# Substitution by substitution: a nanobody against a nucleotidyl transferase domain protein

The target is a polymerase nucleotidyl transferase domain-containing protein from Pseudomonadota.

Target sequence: MTAGEIATYLLGSCRSLEQFEAYMFGSALRGIGEDVDILVVGPGGEALLQLKRELRAAGEFLPLHVLYMLPSEERRTDFVARQKCVPLRRLMAAVES

Starting nanobody, numbered sequentially along the chain: QVQLQESGGGLVQPGGSLTLSCAASGYTDNPLASGWFRQAPGKENEGVAAIISIGGIKTYADSVKGRFTISRDNAKDTVYLRMNSLKPEDTAIYYCASLIYDEDEEEQETYWGQGTQVTVSS

Predicted complex (target, then binder):
Amino acid sequence: MTAGEIATYLLGSCRSLEQFEAYMFGSALRGIGEDVDILVVGPGGEALLQLKRELRAAGEFLPLHVLYMLPSEERRTDFVARQKCVPLRRLMAAVES
Amino acid sequence: QVQLQESGGGLVQPGGSLTLSCAASGYTDNPLASGWFRQAPGKENEGVAAIISIGGIKTYADSVKGRFTISRDNAKDTVYLRMNSLKPEDTAIYYCASLIYDEDEEEQETYWGQGTQVTVSS
């Protein structure tokens, strides 16, 4: 399963992702390993609770490991840059092209 | 309304084979994903195999890789699990499930079948 196909599945099954910055990182980007590592950056609250429900359901069919951060936490850690995270929308667009 | 019905379970000797079927009705669109799950007595439900509609992508639990094969027949709205080289530890109730997203209602829902027993014993 390619990273682009995974991104397409997640964006199609988890509509609340429109309210967040979502990324893939780790070995799934290289096509190795079993788990799909996802970073979600955005506010907490009801939007996050709904997104967690959607991701839990999608994760029954795909082995997801999801890390959640506030924007301030991501800025403090520089996680996107250090872990070479790739936005899901970029991965999806590469499949459709 | 979506309904899923499993069939094909039964008693089989170690090393044997079974094919499970999951017939679906009531779909308005194809599901985003379909899969097989199992629960052995005293254990938690575990995913066995899944097929994701985008690209026909298949995933498997490590314990069944190389022995089990998931497939889908879109003309019959049926998902299959072909199980080869069965072991006693494969004994469980097997459930099929489908993830369906209704774009008009902007909601997703997982539908589950009632389960079919697979017993691997001499």

Every structure and binding effect described here is a computer prediction, not a measurement.

## L32Y

What happens when a leucine in the binder's CDR1 loop becomes tyrosine?

Result: Predicted binding is about the same, so the starting design remains the incumbent, the best design so far.

L32 rests against target S13. Tyrosine also reaches target Y9 and G12 and hydrogen-bonds to the G12 backbone, while binder L99 picks up target A57 and A58. However, binder Q108 loses its hydrogen bond to the backbone of target E54, which may offset these gains.

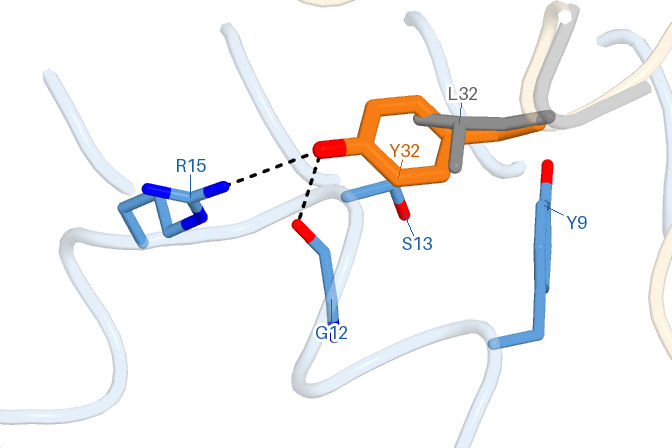
L32Y beside target Y9, G12, S13 and R15, with the old side chain gray, the new one orange and target residues blue. Dashes in these pictures mark polar contacts in a single prediction; a bond that most other predictions lack is treated as absent in the text.

## A50F + S98Y

How does the binder respond to aromatic rings in place of two small side chains, in CDR2 and CDR3?

Result: The modelled interaction gets far weaker, and the pair is dropped.

In the incumbent, A50 lies against target F61 and S98 just grazes it. The variant cannot be placed reliably on the target. Crowding around F61 is plausible, but neither substitution can be singled out.

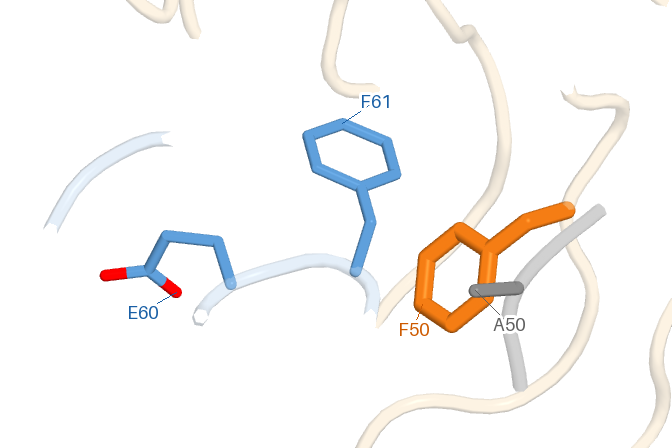
The A50F substitution with target E60 and F61.

## Q108P

Does it matter if a flexible CDR3 glutamine becomes a rigid proline?

Result: Predicted binding hardly changes, and the incumbent stays.

Q108 leans on target E54 and hydrogen-bonds to its backbone. Proline cannot donate a hydrogen bond and only brushes target S13 and E54. Either the bond is worth little, or proline compensates in a way the contacts do not show.

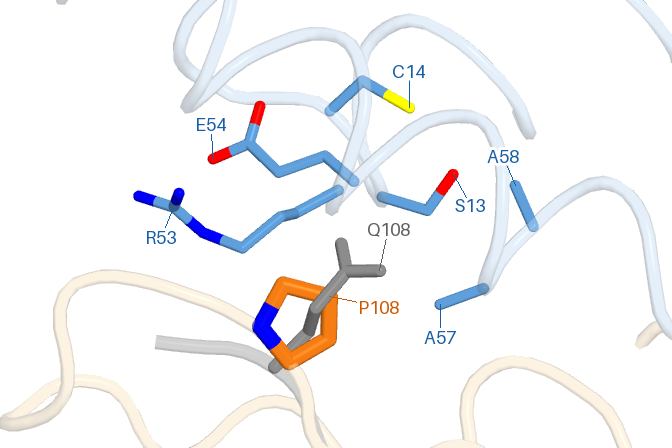
Q108P among target S13, R53, E54 and A57.

## I57N + Q108K

What comes of a polar asparagine in CDR2 together with a positively charged lysine in CDR3?

Result: This variant is predicted to bind far more weakly and is set aside.

The incumbent's I57 touches target M1 and E5, and its Q108 bonds to target E54. No dependable complex emerges for the variant. Losing nonpolar surface beside the methionine could hurt, as could the new charge, but the two effects cannot be separated.

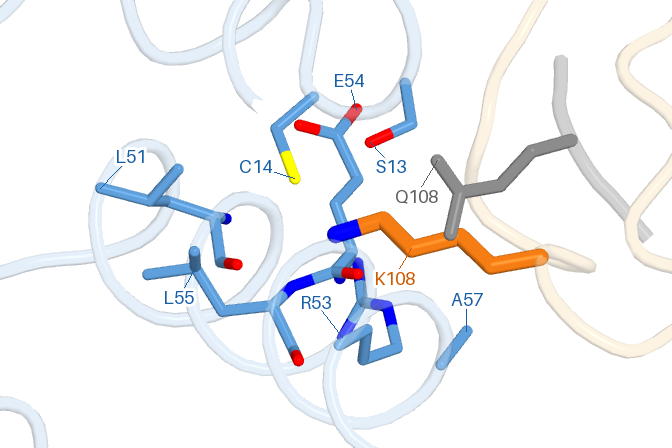
Q108K, laid onto the earlier design's pose, near target S13, R53, E54 and A57.

## I52L + L99F

Both of these substitutions, in CDR2 and CDR3, exchange one hydrophobic residue for another. What do they do together?

Result: They are predicted to impair binding severely, so neither is kept.

I52 sits against target M1, Y9 and L62, and binder L99 against target Y9 and F61. Leucine moves a branch point, and phenylalanine adds bulk. With no trustworthy placement to inspect, we can only infer that this patch is sensitive to shape as well as hydrophobicity.

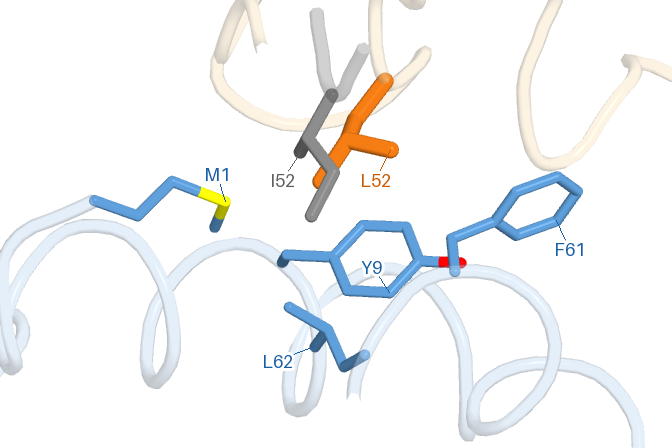
I52L with target M1, Y9, F61 and L62.

## G55V + T110V

Suppose valine replaces both a CDR2 glycine and a CDR3 threonine. Which way does the prediction go?

Result: The modelled interaction gets stronger, and this variant becomes the incumbent.

G55 scarcely reaches target E5, whereas V55 packs against target E5 and T8. Binder T110 contacts only target F61, while V110, with a methyl in place of the hydroxyl, also meets target A57 and E60.

Nearby contacts shift too: binder L99 gains target A57 and binder W112 gains target E60, while binder A33 and A50 loosen from target Y9 and F61, respectively. Added nonpolar packing on the target's helices probably explains the gain, though the credit belongs to the pair.

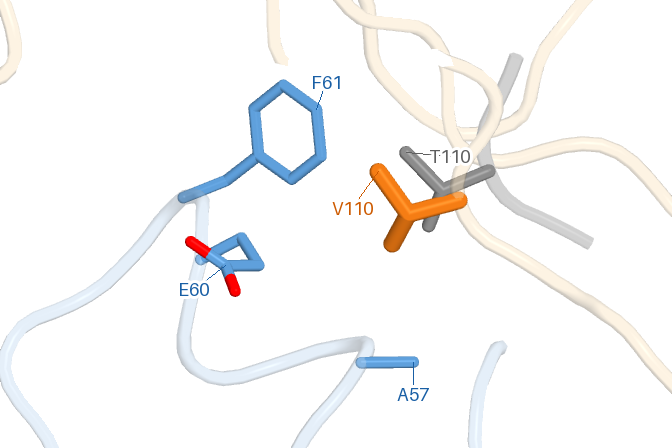
T110V next to target A57, E60 and F61.

## I57L + S98P

With both valines in place, what is the effect of leucine in CDR2 and proline at the start of CDR3?

Result: Predicted binding becomes much weaker, and the incumbent stands.

I57 contacts target M1 and E5, while binder S98 has only a glancing contact with target F61. The variant has no reliable bound arrangement. Proline restricts the backbone and removes its amide hydrogen, so it may distort the base of CDR3, although the leucine could also contribute.

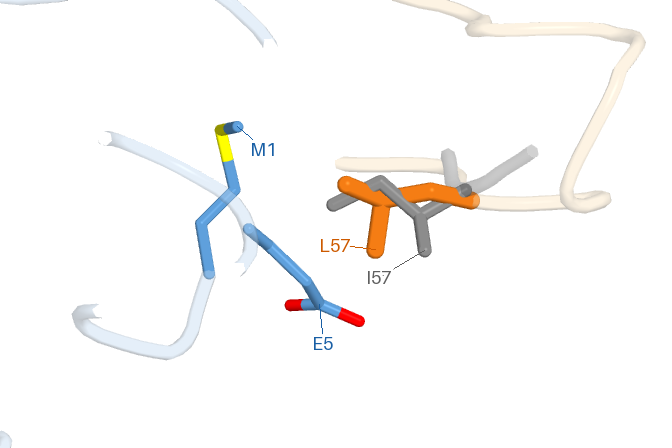
I57L, laid onto the earlier design's pose, with target M1 and E5.

## I57H

What about histidine alone at the same CDR2 position?

Result: The variant is predicted to bind about as tightly as the incumbent, which is retained.

Histidine keeps isoleucine's contact with target M1 and adds a hydrogen bond to its backbone, but lets go of target E5. Among other shifts, binder Y101 leaves target R15, and binder Q108 loses a hydrogen bond to target S13. The exchanges appear to cancel.

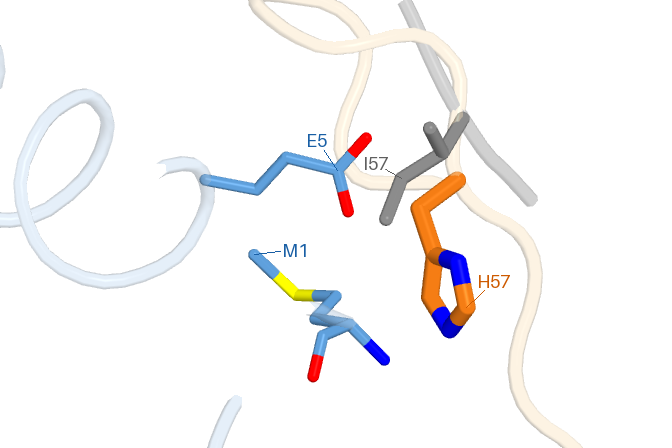
I57H alongside target M1 and E5.

## Q108P with V55 and V110 present

How does the CDR3 proline fare in a binder that carries the two valines?

Result: Here it is predicted to improve binding, and it joins the incumbent.

In this background Q108 touches target S13 and hydrogen-bonds to its backbone. Proline gives that up and settles against target E54, which it only brushed before. It may steady a loop shape that suits the altered interface. A substitution that is neutral in one design can evidently matter in another.

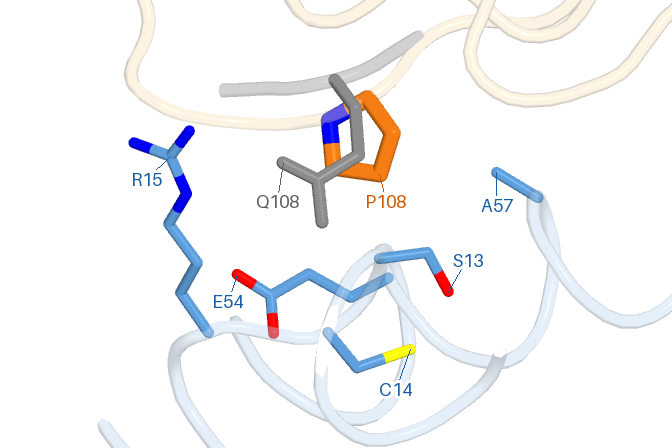
Q108P with target S13, R15, E54 and A57.

## I57V + Y101R

What follows from trimming the CDR2 isoleucine to valine while turning a CDR3 tyrosine into arginine?

Result: The variant is predicted to bind more tightly, and both substitutions are carried forward.

V57 preserves the contacts with target M1 and E5. Like the tyrosine, R101 lies along target R15, but it also hydrogen-bonds to the backbone of target G12 and S13. Arginine is a good donor to backbone carbonyls, and these bonds may outweigh repulsion from the positive R15. Binder E107 also replaces P108 against target E54 and loses a hydrogen bond to target Q50. Neither substitution is tested alone.

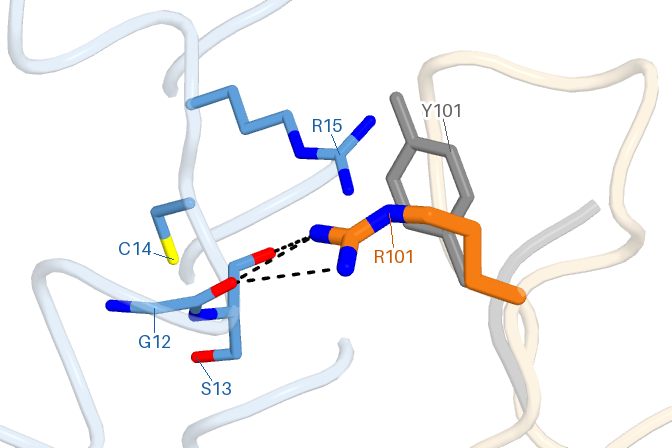
Y101R beside target G12, S13, C14 and R15.

## I52F + S98W

How do two large aromatics, phenylalanine in CDR2 and tryptophan in CDR3, affect the design?

Result: The modelled interaction strengthens, making this the new incumbent.

By now I52 touches only target M1 and Y9. F52 extends to target F61 and L62 as well, spanning the hydrophobic patch. Binder A97 regains target F61, and binder P108 returns to target E54.

W98, like the serine, merely skims target F61. The contacts therefore point toward F52, but an indirect contribution from tryptophan remains possible. Bulk at position 98 is at least tolerated here.

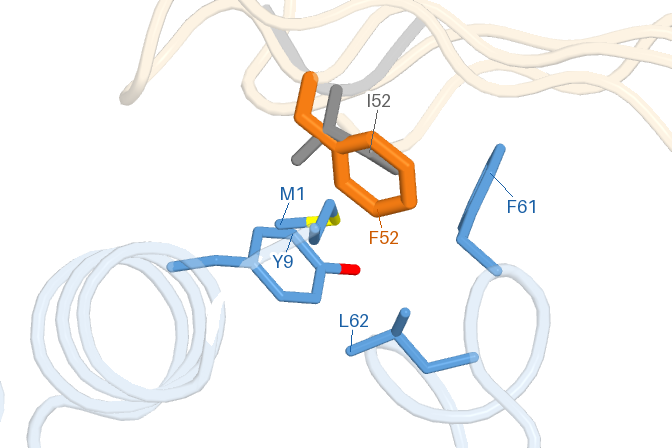
I52F among target M1, Y9, F61 and L62.

## A50V

Does enlarging this CDR2 alanine to valine make a difference?

Result: Predicted binding is essentially unchanged, so alanine stays.

A50 now makes only marginal contact with target F61. Valine closes the gap, and binder V110 also regains that ring. Since several binder residues already surround F61, further packing may have little to add.

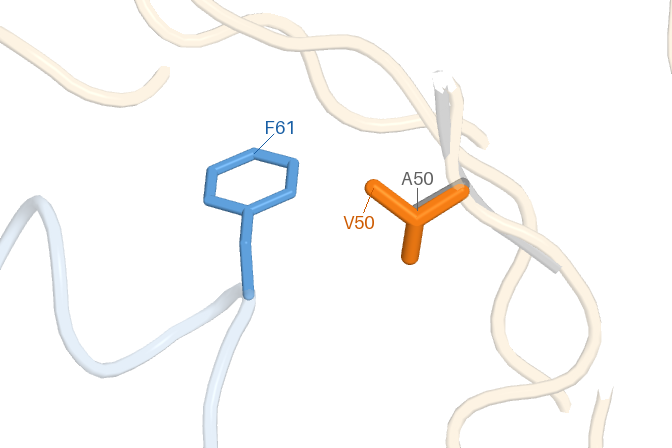
A50V next to target F61.

## F52L + E105N

What if the CDR2 phenylalanine becomes leucine and a CDR3 glutamate becomes a neutral asparagine?

Result: The pair is predicted to impair binding and is not adopted.

Leucine keeps target M1, Y9 and L62 but falls short of target F61, which binder A97 also loses. Binder E105 only grazes target R15, and N105 has no consistent partner. A new salt bridge between binder E106 and target R15 does not rescue the variant. Thinner coverage of F61 is the likelier cause, though it is not isolated.

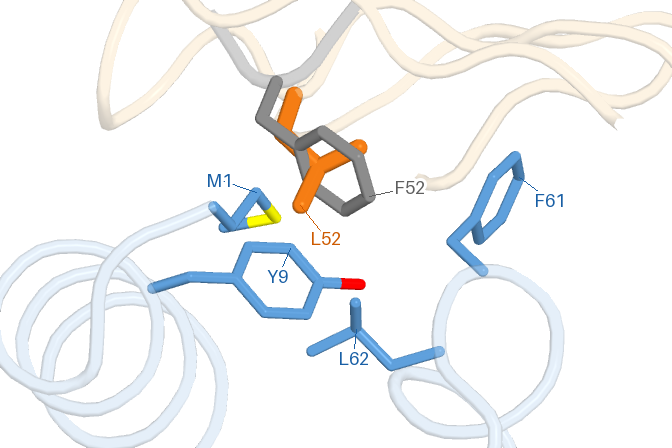
F52L with target M1, Y9, F61 and L62.

## V55S

What does a small, polar serine do in place of this CDR2 valine?

Result: The variant is predicted to bind more weakly, and valine is retained.

V55 rests on target E5 and T8, whereas serine makes no lasting contact. Binder I54 also loses target G12, and binder P108 loses target E54. This single substitution shows that position 55 matters to the prediction. Although E5 and T8 are polar, their carbon atoms seem to offer a useful surface for a nonpolar side chain.

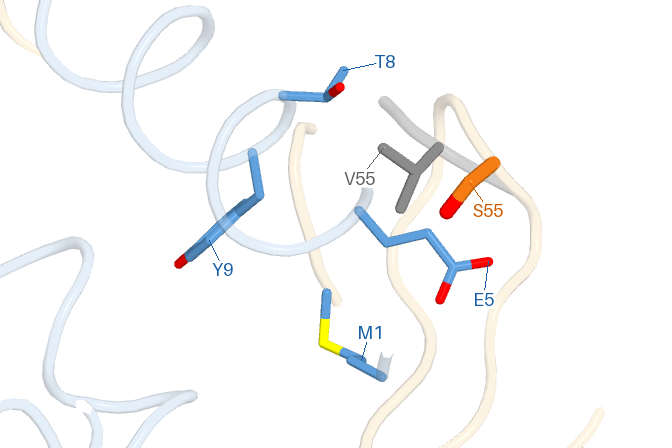
V55S near target M1, E5, T8 and Y9.

## P108L

How does leucine compare with the incumbent's CDR3 proline?

Result: The modelled interaction holds about level, and proline stays.

Proline touches target E54, while leucine reaches target S13 and A57 too. Next door, binder E107 loses its salt bridge with target R53, along with its packing and like-charge approach to target E54. The wider contact may simply be balanced by the lost salt bridge.

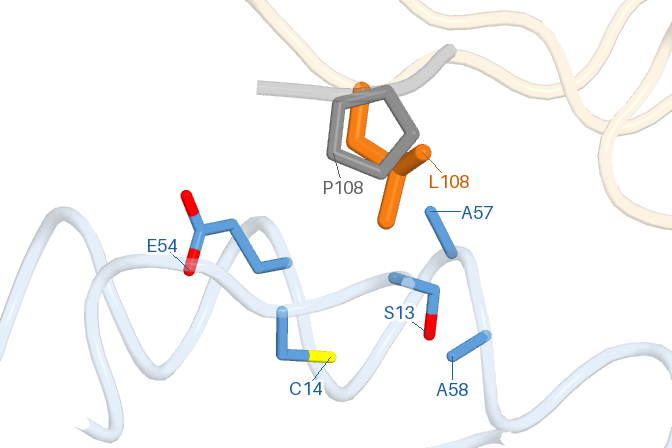
P108L among target S13, E54, A57 and A58.

## L32F + F52I

What happens if CDR1 gains a phenylalanine while the one in CDR2 reverts to isoleucine?

Result: Binding is predicted to be far weaker, and the incumbent is unchanged.

F32 adds target G12 to leucine's contact with target S13. I52, however, holds only target M1 and Y9, giving up F61 and L62. Binder A97 also loses target F61, and binder R101 loses its hydrogen bonds to target G12 and S13. Disturbing both the hydrophobic patch and the backbone bonds may explain the size of the drop.

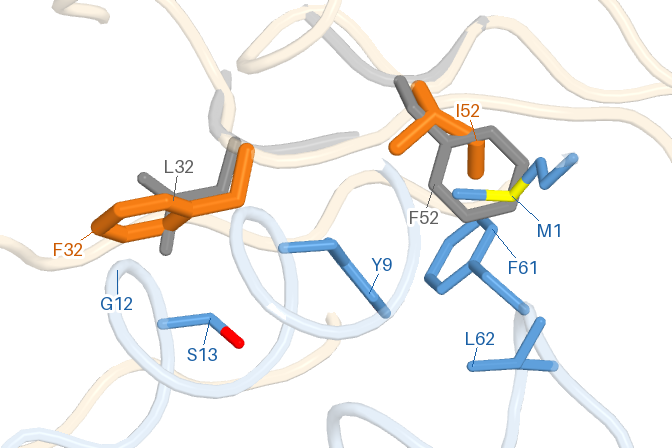
F52I and L32F with target M1, Y9, G12, S13, F61 and L62.

## G35H + P108E

How does the binder fare with histidine for a CDR1 glycine and glutamate for the CDR3 proline?

Result: The modelled interaction gets much weaker, and both substitutions are discarded.

In the incumbent, G35 lies at the edge of contact with target F61, and P108 rests on target E54. The variant yields no credible complex, so any explanation is tentative. Histidine may not fit where glycine does, and glutamate may be repelled by E54.

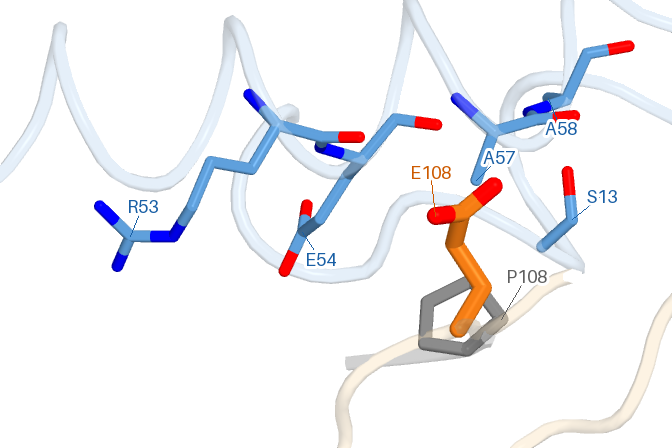
P108E, laid onto the earlier design's pose, near target S13, R53, E54 and A57.

## The final design and what the target favors

The best design carries I52F + G55V + I57V + S98W + Y101R + Q108P + T110V. It is predicted to bind far more tightly than the starting nanobody, and its interface is modelled with confidence.

Final sequence: QVQLQESGGGLVQPGGSLTLSCAASGYTDNPLASGWFRQAPGKENEGVAAIFSIVGVKTYADSVKGRFTISRDNAKDTVYLRMNSLKPEDTAIYYCAWLIRDEDEEEPEVYWGQGTQVTVSS

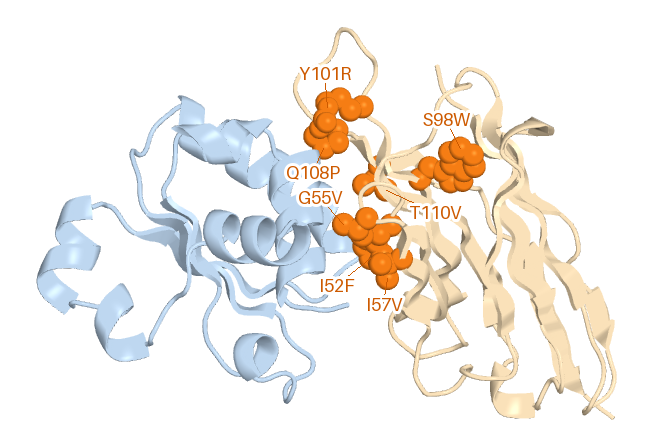
The whole final complex, with the target pale blue, the binder pale orange and side chains that differ from the start as orange spheres.

The predictions favor a well-fitted hydrophobic cover over target M1, Y9, F61 and L62. Binder F52 spans this patch, while binder A33, F37, A97 and L99 help enclose F61. Around it, they favor compact nonpolar side chains against the helices: binder V55 on target E5 and T8, V110 on target A57 and E60, and proline or leucine at 108 on target E54.

At the rim, the favored design uses polar side chains. Binder R101 hydrogen-bonds to the backbone of target G12 and S13, binder E106 bonds to target Q50, and binder E107 forms a salt bridge with target R53.

The predictions argue against serine at binder position 55 and against variants that shrink F52. They also disfavor variants with rings at binder positions 35, 50 or 99, proline at 98, asparagine or leucine at 57, or a charge at 108, although each of these appears only alongside another substitution. Extra contacts alone often leave predicted binding unchanged, so weigh each new one against what the neighboring residues give up.